Student: The site on this target, a four helix bundle protein from Candidatus Tenderia electrophaga, has a phenylalanine standing out from one helix, with arginines and alanines nearby. We have a nanobody to set against it, and both chains are numbered sequentially, with no antibody scheme.

The target is: MNEYRFEEEETWKLARELAWDVYSITNRGAFAGDHRVRNSVRRASFAIMANIAEGVERGGTLEFVRYLSDAKDEVEELHHQLQQAEQKGFITEVARTRLDQTLESLGCMISGLMTSINQEFLNSGSVSVDYQVV

The starting nanobody is: QVQLQESGGGLVQPGGSLRLSCAASGSTSGIFFMGWYRQDPGKGRELVALIFVDGFTFYAGSVKGRFTISRDNAKNTVYLEMSSLKPEDTAVYYCNALSMENRGGMKDFWGQGTQVTVSS

Here is the predicted structure of the unmutated complex.
């Protein structure tokens, strides 16, 4: 990333913190005995990071929005997997709730980035808005 | 503090192969992931591949199936095996490590970069 944007940096930073938190909790307890569940949860958290990183390097292109949409899909997938992990007894309700709060914040930040990209597009003055009511 | 030293870049013909290496030294016990980014002049850095401390890997779509990332934990060294190289793979390749510091700090470390040129 060659150019700083505060929202992009904060979103990436939160995604990395989430991945670390998932890694840390999956190093303990019942996860130690079940690598398939552990790896599934970790993969989802890493996929969020990867999609944000791919998107950010695209700048304000349509590919950026697509990668952010993919990252948001992975947020939903990780939410689902954490609920299943709680149901199977791998994490407590308290731990799941804390991770879900971070996930909700991250989802909102991703949506905010997508909105900001669209707003910059509209505000550039060089952009034709196809379906806005004039 | 982590220091990263890349090697293995160079000039190669289309369809050829190269292996990049990135040796990590210093305070390496906190490294959460390492990986490779690449940059063409006039473009931003593009994620190429990541390898996490537990061995999980991720690849950008443009290199999937052609590049392989691996790690030698005893040497704290990450490798990028690049095959079926195309002119569009021409870039400076940067090694990156994310290290977890005490009290929840996360810090990126970057190598100086190594040039890969795919040209006939």
């Amino acid at each position: 990333m060659n150019e700083y944007r505060f929202e992009e940096e904060e979103t990436w930073k939160l995604a990395r913190e989430l991945a670390w938190d998932v890694y840390s909790i999956t190093n303990r307890g019942a996860f130690a005995g079940d690598h398939r569940v552990r790896n599934s949860v970790r993969r989802a958290s890493f996929a969020i990071m990867a999609n944000i990183a791919e998107g950010v390097e695209r700048g304000g292109t349509l590919e950026f929005v697509r990668y952010l949409s993919d990252a948001k899909d992975e947020v939903e997938e990780l939410h689902h997997q954490l609920q299943q992990a709680e149901q199977k007894g791998f994490i407590t309700e308290v731990a799941r709730t804390r991770l879900d709060q971070t996930l909700e914040s991250l989802g909102c930040m991703i949506s905010g980035l997508m909105t900001s990209i669209n707003q910059e597009f509209l505000n550039s003055g060089s952009v034709s808005v196809d379906y806005q009511v004039v | 503090q982590v220091q990263l030293q890349e090697s293995g870049g160079g000039l190669v013909q289309p369809g050829g192969s190269l292996r990049l290496s990135c040796a990590a030294s210093g305070s390496t016990s906190g490294i959460f992931f390492m990986g490779w980014y690449r940059q063409d002049p006039g473009k931003g850095r593009e994620l190429v591949a990541l390898i996490f401390v537990d061995g999980f890997t991720f690849y950008a779509g443009s290199v999937k199936g052609r590049f392989t990332i691996s790690r030698d934990n005893a040497k704290n060294t990450v490798y990028l095996e690049m095959s079926s190289l195309k002119p569009e793979d021409t870039a400076v390749y940067y090694c990156n490590a994310l290290s977890m510091e005490n009290r929840g700090g996360m810090k990126d470390f970057w190598g100086q970069g190594t040039q890969v040129t795919v040209s006939s």

How do they meet?

Tutor: That phenylalanine is the target's Phe46. The binder's CDR2 covers its helix from Arg42 to Glu54, while CDR1 and CDR3 lie against another helix bearing Arg16, Trp20 and Tyr23. All structures and effects on binding here come from computation, not measurement.

Student: The first candidate changes the binder's Phe58 to Ile. That CDR2 ring rests against the target's Ala50 and Glu54. What happens?

Tutor: The modelled interaction gets much weaker, and no reliable pose emerges. Alanine leaves a shallow patch on a helix, which a flat ring probably covers better than a short, branched side chain. The starting design remains the current lead.

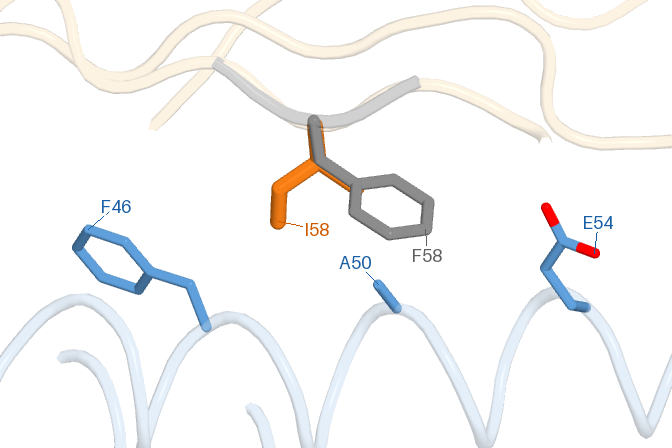
Phe58 to Ile, overlaid on the earlier pose near target Phe46, Ala50 and Glu54, with the old side chain gray, the new one orange and target residues blue. In every panel, a dashed line is a polar contact in that particular model; some don't hold up in repeat predictions, and the text doesn't count them.

Student: What about Phe32 to Met in the binder's CDR1? The phenylalanine touches the target's Ala19, Trp20 and Tyr23.

Tutor: That is predicted to weaken binding greatly, with no dependable placement of the nanobody. Methionine is hydrophobic too, but it may lack the rigid face needed between those aromatic neighbours. Phe32 stays.

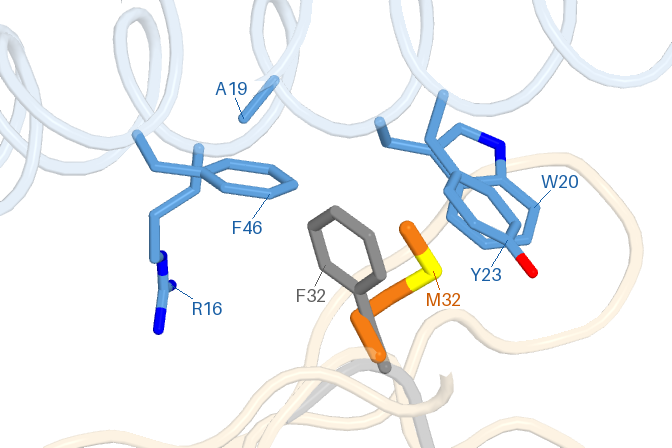
Phe32 to Met, overlaid on the earlier pose among target Ala19, Trp20 and Tyr23.

Student: In CDR3, the binder's Met106 lies along the target's Arg16 and Glu17. Suppose we change Met106 to Asn.

Tutor: Predicted affinity is about the same. Asn106 hydrogen bonds to Arg16, and the binder's framework Arg45 now touches the target's Glu57. A polar contact seems to make up for the lost packing, and the current lead keeps methionine.

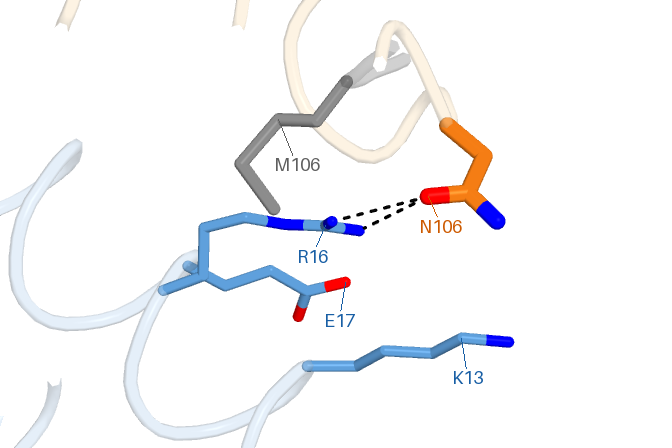
Met106 to Asn beside target Lys13, Arg16 and Glu17.

Student: Next come Phe52 to Asp and Ser99 to Arg together. The binder's Phe52, in CDR2, contacts the target's Phe46 and Met49, while Ser99, in CDR3, has no lasting contact.

Tutor: This candidate is predicted to bind more tightly and becomes the current lead. Asp52 still touches Phe46, and Arg99 makes no consistent contact. The binder's Phe33 now reaches Phe46, its Phe56 reaches Arg42, and its Gly61 backbone hydrogen bonds to Glu57. Removing a bulky ring may let its neighbours settle closer, though neither change can be credited alone.

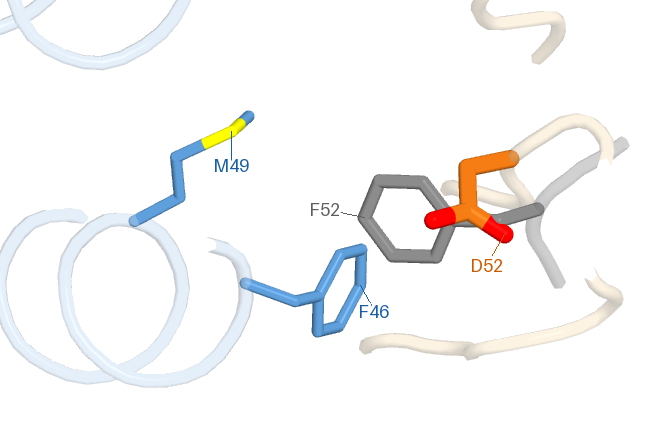
Phe52 to Asp beside target Phe46 and Met49.

Student: From there, take Phe33 to Tyr and Phe56 to Trp. The binder's Phe33, in CDR1, touches the target's Arg16, Phe46 and Met49, and Phe56, in CDR2, lies against Arg42, Arg43 and Phe46.

Tutor: The pair is expected to reduce affinity, so it is dropped. Tyr33 hydrogen bonds to Arg16 and keeps Met49, while Trp56 sits against Asn39 and Arg43. Both lose Phe46, and the binder's Ser62 loses a backbone hydrogen bond to Glu57. Perhaps the larger side chains cannot fit as closely around Phe46.

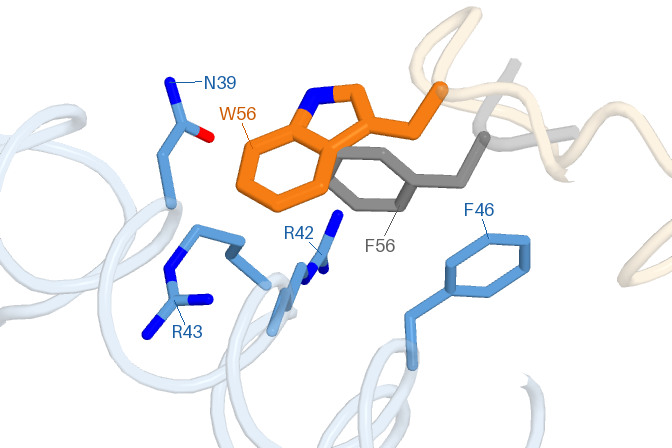
Phe56 to Trp near target Asn39, Arg42, Arg43 and Phe46.

Student: What if the binder takes Asp52 back to Phe, along with Phe58 to Leu? Asp52 touches the target's Phe46, and Phe58 now spans Phe46, Ala50, Ala53 and Glu54.

Tutor: The candidate is predicted to bind far more weakly and is set aside. Phe52 regains Met49, but Leu58 reaches only Ala50. The binder's Phe33 also loses Phe46 and Met49, and Phe56 loses Arg42. Crowding at 52 and poor coverage at 58 could both contribute.

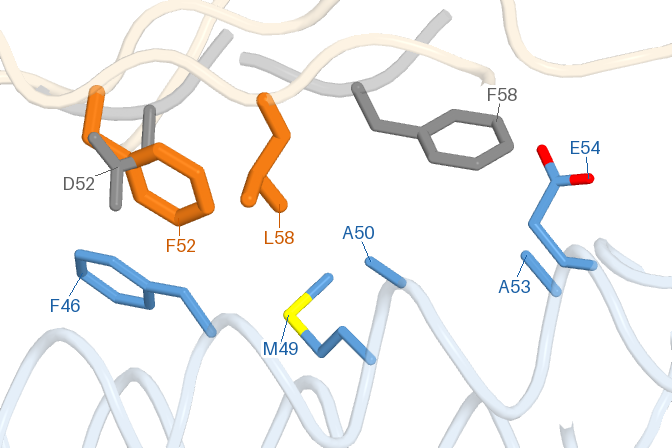
Phe58 to Leu and Asp52 to Phe near target Phe46, Met49, Ala50, Ala53 and Glu54.

Student: And Phe58 to Gln alone, in place of the binder's ring over Phe46, Ala50, Ala53 and Glu54?

Tutor: A large loss of affinity is expected, and the pose becomes uncertain. A flexible amide is probably a poor cover for this mostly nonpolar patch. The current lead is unchanged.

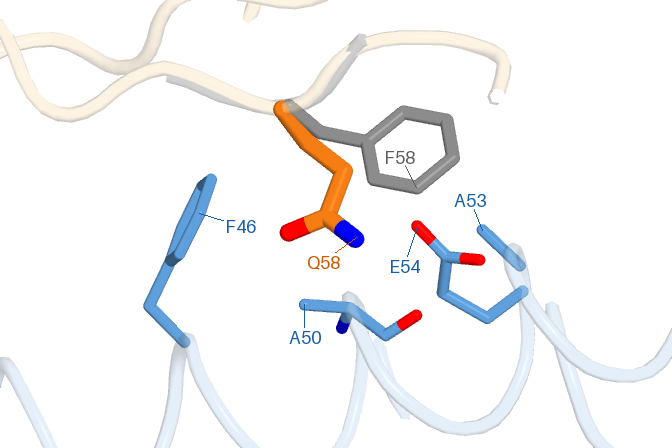
Phe58 to Gln, overlaid on the earlier pose near target Phe46, Ala50, Ala53 and Glu54.

Student: The binder's Asp108, in CDR3, forms a salt bridge with the target's Arg16. How does Asp108 to Asn fare?

Tutor: The modelled interaction gets far weaker, with no trustworthy pose to inspect. Asparagine has nearly the same shape but no charge, which suggests that the attraction to Arg16 is what matters. Asp108 is kept.

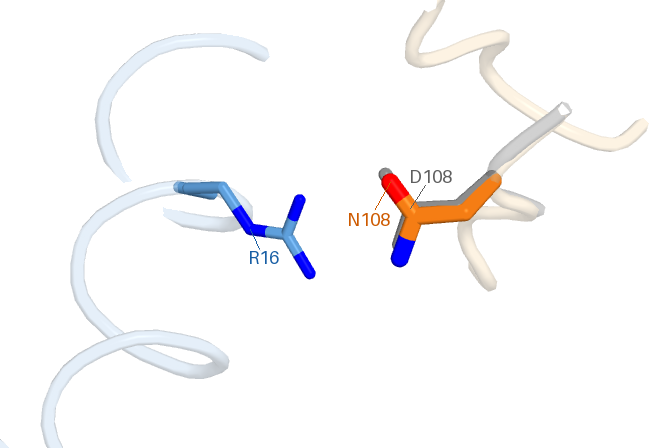
Asp108 to Asn, overlaid on the earlier pose beside target Arg16.

Student: Now consider Phe58 to Tyr, again at the binder's contact with Phe46, Ala50, Ala53 and Glu54.

Tutor: This is predicted to strengthen binding, and the current lead takes it on. Tyr58 keeps all that packing and adds a hydrogen bond to the backbone of the target's Ala53. The ring apparently preserves the fit while its hydroxyl finds a partner at the edge.

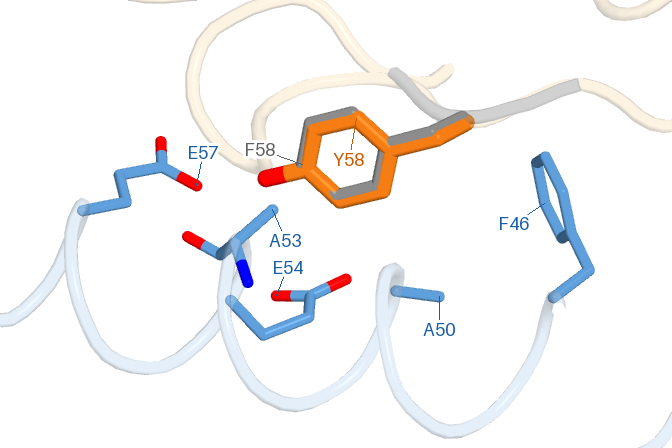
Phe58 to Tyr near target Phe46, Ala50, Ala53, Glu54 and Glu57.

Student: Another candidate combines Met106 to Tyr with Asp108 to Lys. The binder's methionine touches the target's Arg16 and Glu17, and the aspartate pairs with Arg16.

Tutor: Together they are expected to reduce affinity sharply, and no convincing complex forms. Lysine puts a positive charge beside Arg16, a likely cause given the result with Asn108, though the tyrosine's share is unknown. Neither is carried forward.

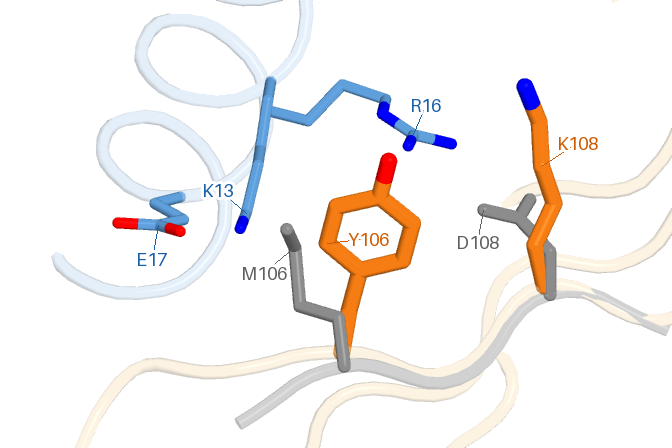
Met106 to Tyr and Asp108 to Lys, overlaid on the earlier pose near target Lys13, Arg16 and Glu17.

Student: What about Phe33 to Met with Phe56 to Arg? The binder's Phe33 contacts the target's Phe46 and Met49, and Phe56 contacts Arg42, Arg43 and Phe46.

Tutor: The modelled interaction gets stronger, making this the current lead. Both new residues keep those contacts, and Arg56 adds hydrogen bonds to the side chain and backbone of the target's Asn39. The binder's Asp52 now touches Tyr23 and hydrogen bonds to it, although its framework Glu46 sits near the like-charged Glu57. Arginine's long stem may stand in for the ring while its tip reaches polar partners, but the gain belongs to the pair of changes.

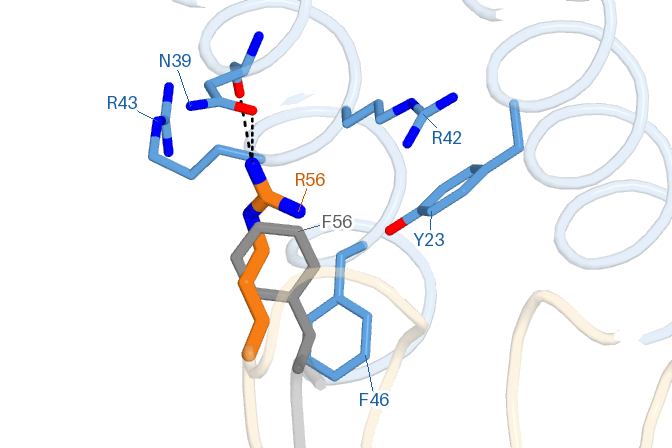
Phe56 to Arg near target Tyr23, Asn39, Arg42, Arg43 and Phe46.

Student: Then Asp52 to Arg? The binder's aspartate lies against the target's Phe46 and Tyr23, with that hydrogen bond to the tyrosine.

Tutor: Predicted binding is much weaker, and the nanobody has no well-defined position. A long cation probably suits neither this confined space nor the nearby target Arg42. Asp52 remains.

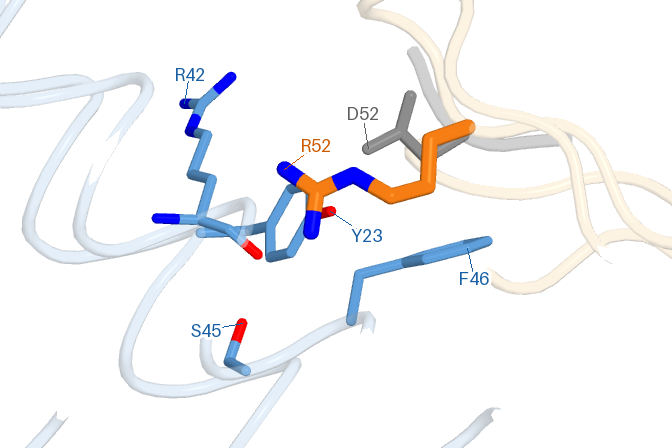
Asp52 to Arg, overlaid on the earlier pose near target Tyr23, Arg42, Ser45 and Phe46.

Student: Take Arg56 back to Phe, plus Met106 to Gln. The binder's Arg56 bonds to Asn39 and lies along Arg42, Arg43 and Phe46, while Met106 now touches Arg16 and Trp20.

Tutor: This candidate is predicted to bind much more weakly and is not kept. Phe56 touches only Asn39 and Arg43, without the hydrogen bonds. The binder's Asp52 loses Tyr23 and Ser62 loses a hydrogen bond to Glu57, although Asp54 gains a salt bridge with the target's Arg38. Gln106 keeps methionine's contacts and adds Glu17, so position 56 looks the likelier cause, without being isolated.

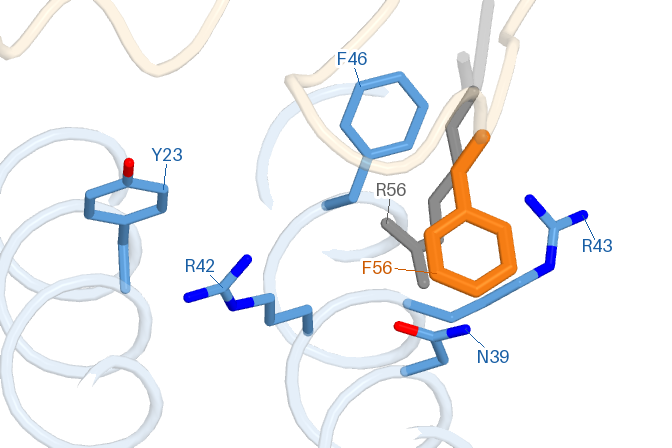
Arg56 to Phe near target Tyr23, Asn39, Arg42, Arg43 and Phe46.

Student: How about Met33 to Pro, where the binder's methionine touches the target's Phe46 and Met49?

Tutor: It is predicted to weaken binding considerably. Pro33 makes no lasting contact, the pose shifts, Asp52 loses Tyr23, and Arg56 loses a hydrogen bond to Asn39. Proline likely falls short of the target and may also distort the binder's backbone. Met33 stays.

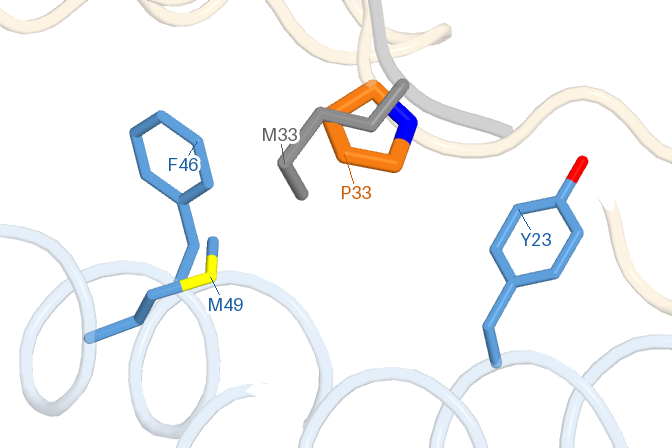
Met33 to Pro near target Tyr23, Phe46 and Met49.

Student: Suppose we pair Tyr58 to Phe with Met106 to His. The binder's Tyr58 covers Phe46, Ala50, Ala53 and Glu54, its hydrogen bond now going to Glu54, and Met106 touches Arg16 and Trp20.

Tutor: The modelled interaction is essentially unchanged, so the current lead stands. Phe58 keeps the packing without the hydrogen bond, and His106 touches only Trp20. The binder's Met33 gains Tyr23, and its Met100 trades Trp20 for Asn27. The contacts don't clearly explain why losing the hydroxyl shows no cost here, but the ring seems to matter more.

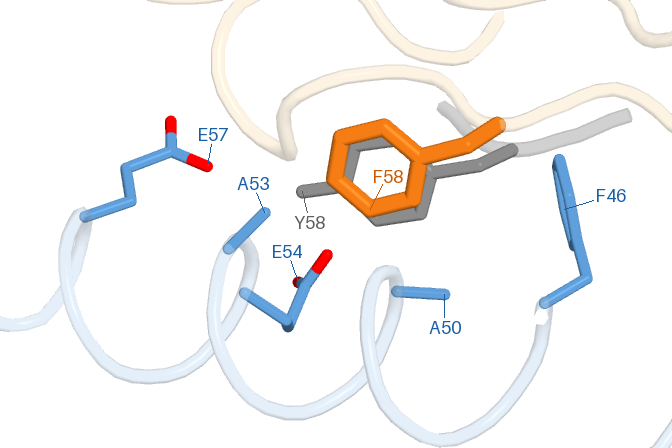
Tyr58 to Phe near target Phe46, Ala50, Ala53, Glu54 and Glu57.

Student: Which design comes out best overall?

Tutor: The one carrying Phe33 to Met, Phe52 to Asp, Phe56 to Arg, Phe58 to Tyr and Ser99 to Arg. It is predicted to bind far more tightly than the start, with a confidently modelled interface.

Its sequence is: QVQLQESGGGLVQPGGSLRLSCAASGSTSGIFMMGWYRQDPGKGRELVALIDVDGRTYYAGSVKGRFTISRDNAKNTVYLEMSSLKPEDTAVYYCNALRMENRGGMKDFWGQGTQVTVSS

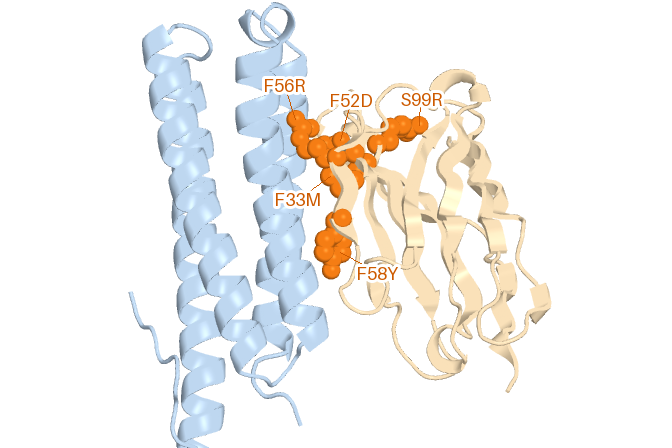
The whole final complex, with the target pale blue, the binder pale orange and side chains that differ from the start as orange spheres.

Student: So what does this target want from a binder?

Tutor: The predictions favor an aromatic ring at binder position 58 over the target's Ala50 and Ala53, with tyrosine ahead in the direct comparison. They favor phenylalanine at 32 against Trp20 and Tyr23, and a negative charge at 108 facing Arg16. Around the target's Phe46, they favor a combination: flexible, hydrophobic Met33, small Asp52 bonding to Tyr23, and long Arg56 reaching Asn39. Position 106 appears more tolerant.

They argue against non-aromatic residues at 58, methionine at 32, proline at 33, arginine at 52, and removing or reversing the charge at 108. Enlarging the rings at 33 and 56 together is also disfavored, so Phe46 seems best served by neighbours that fit closely without crowding it.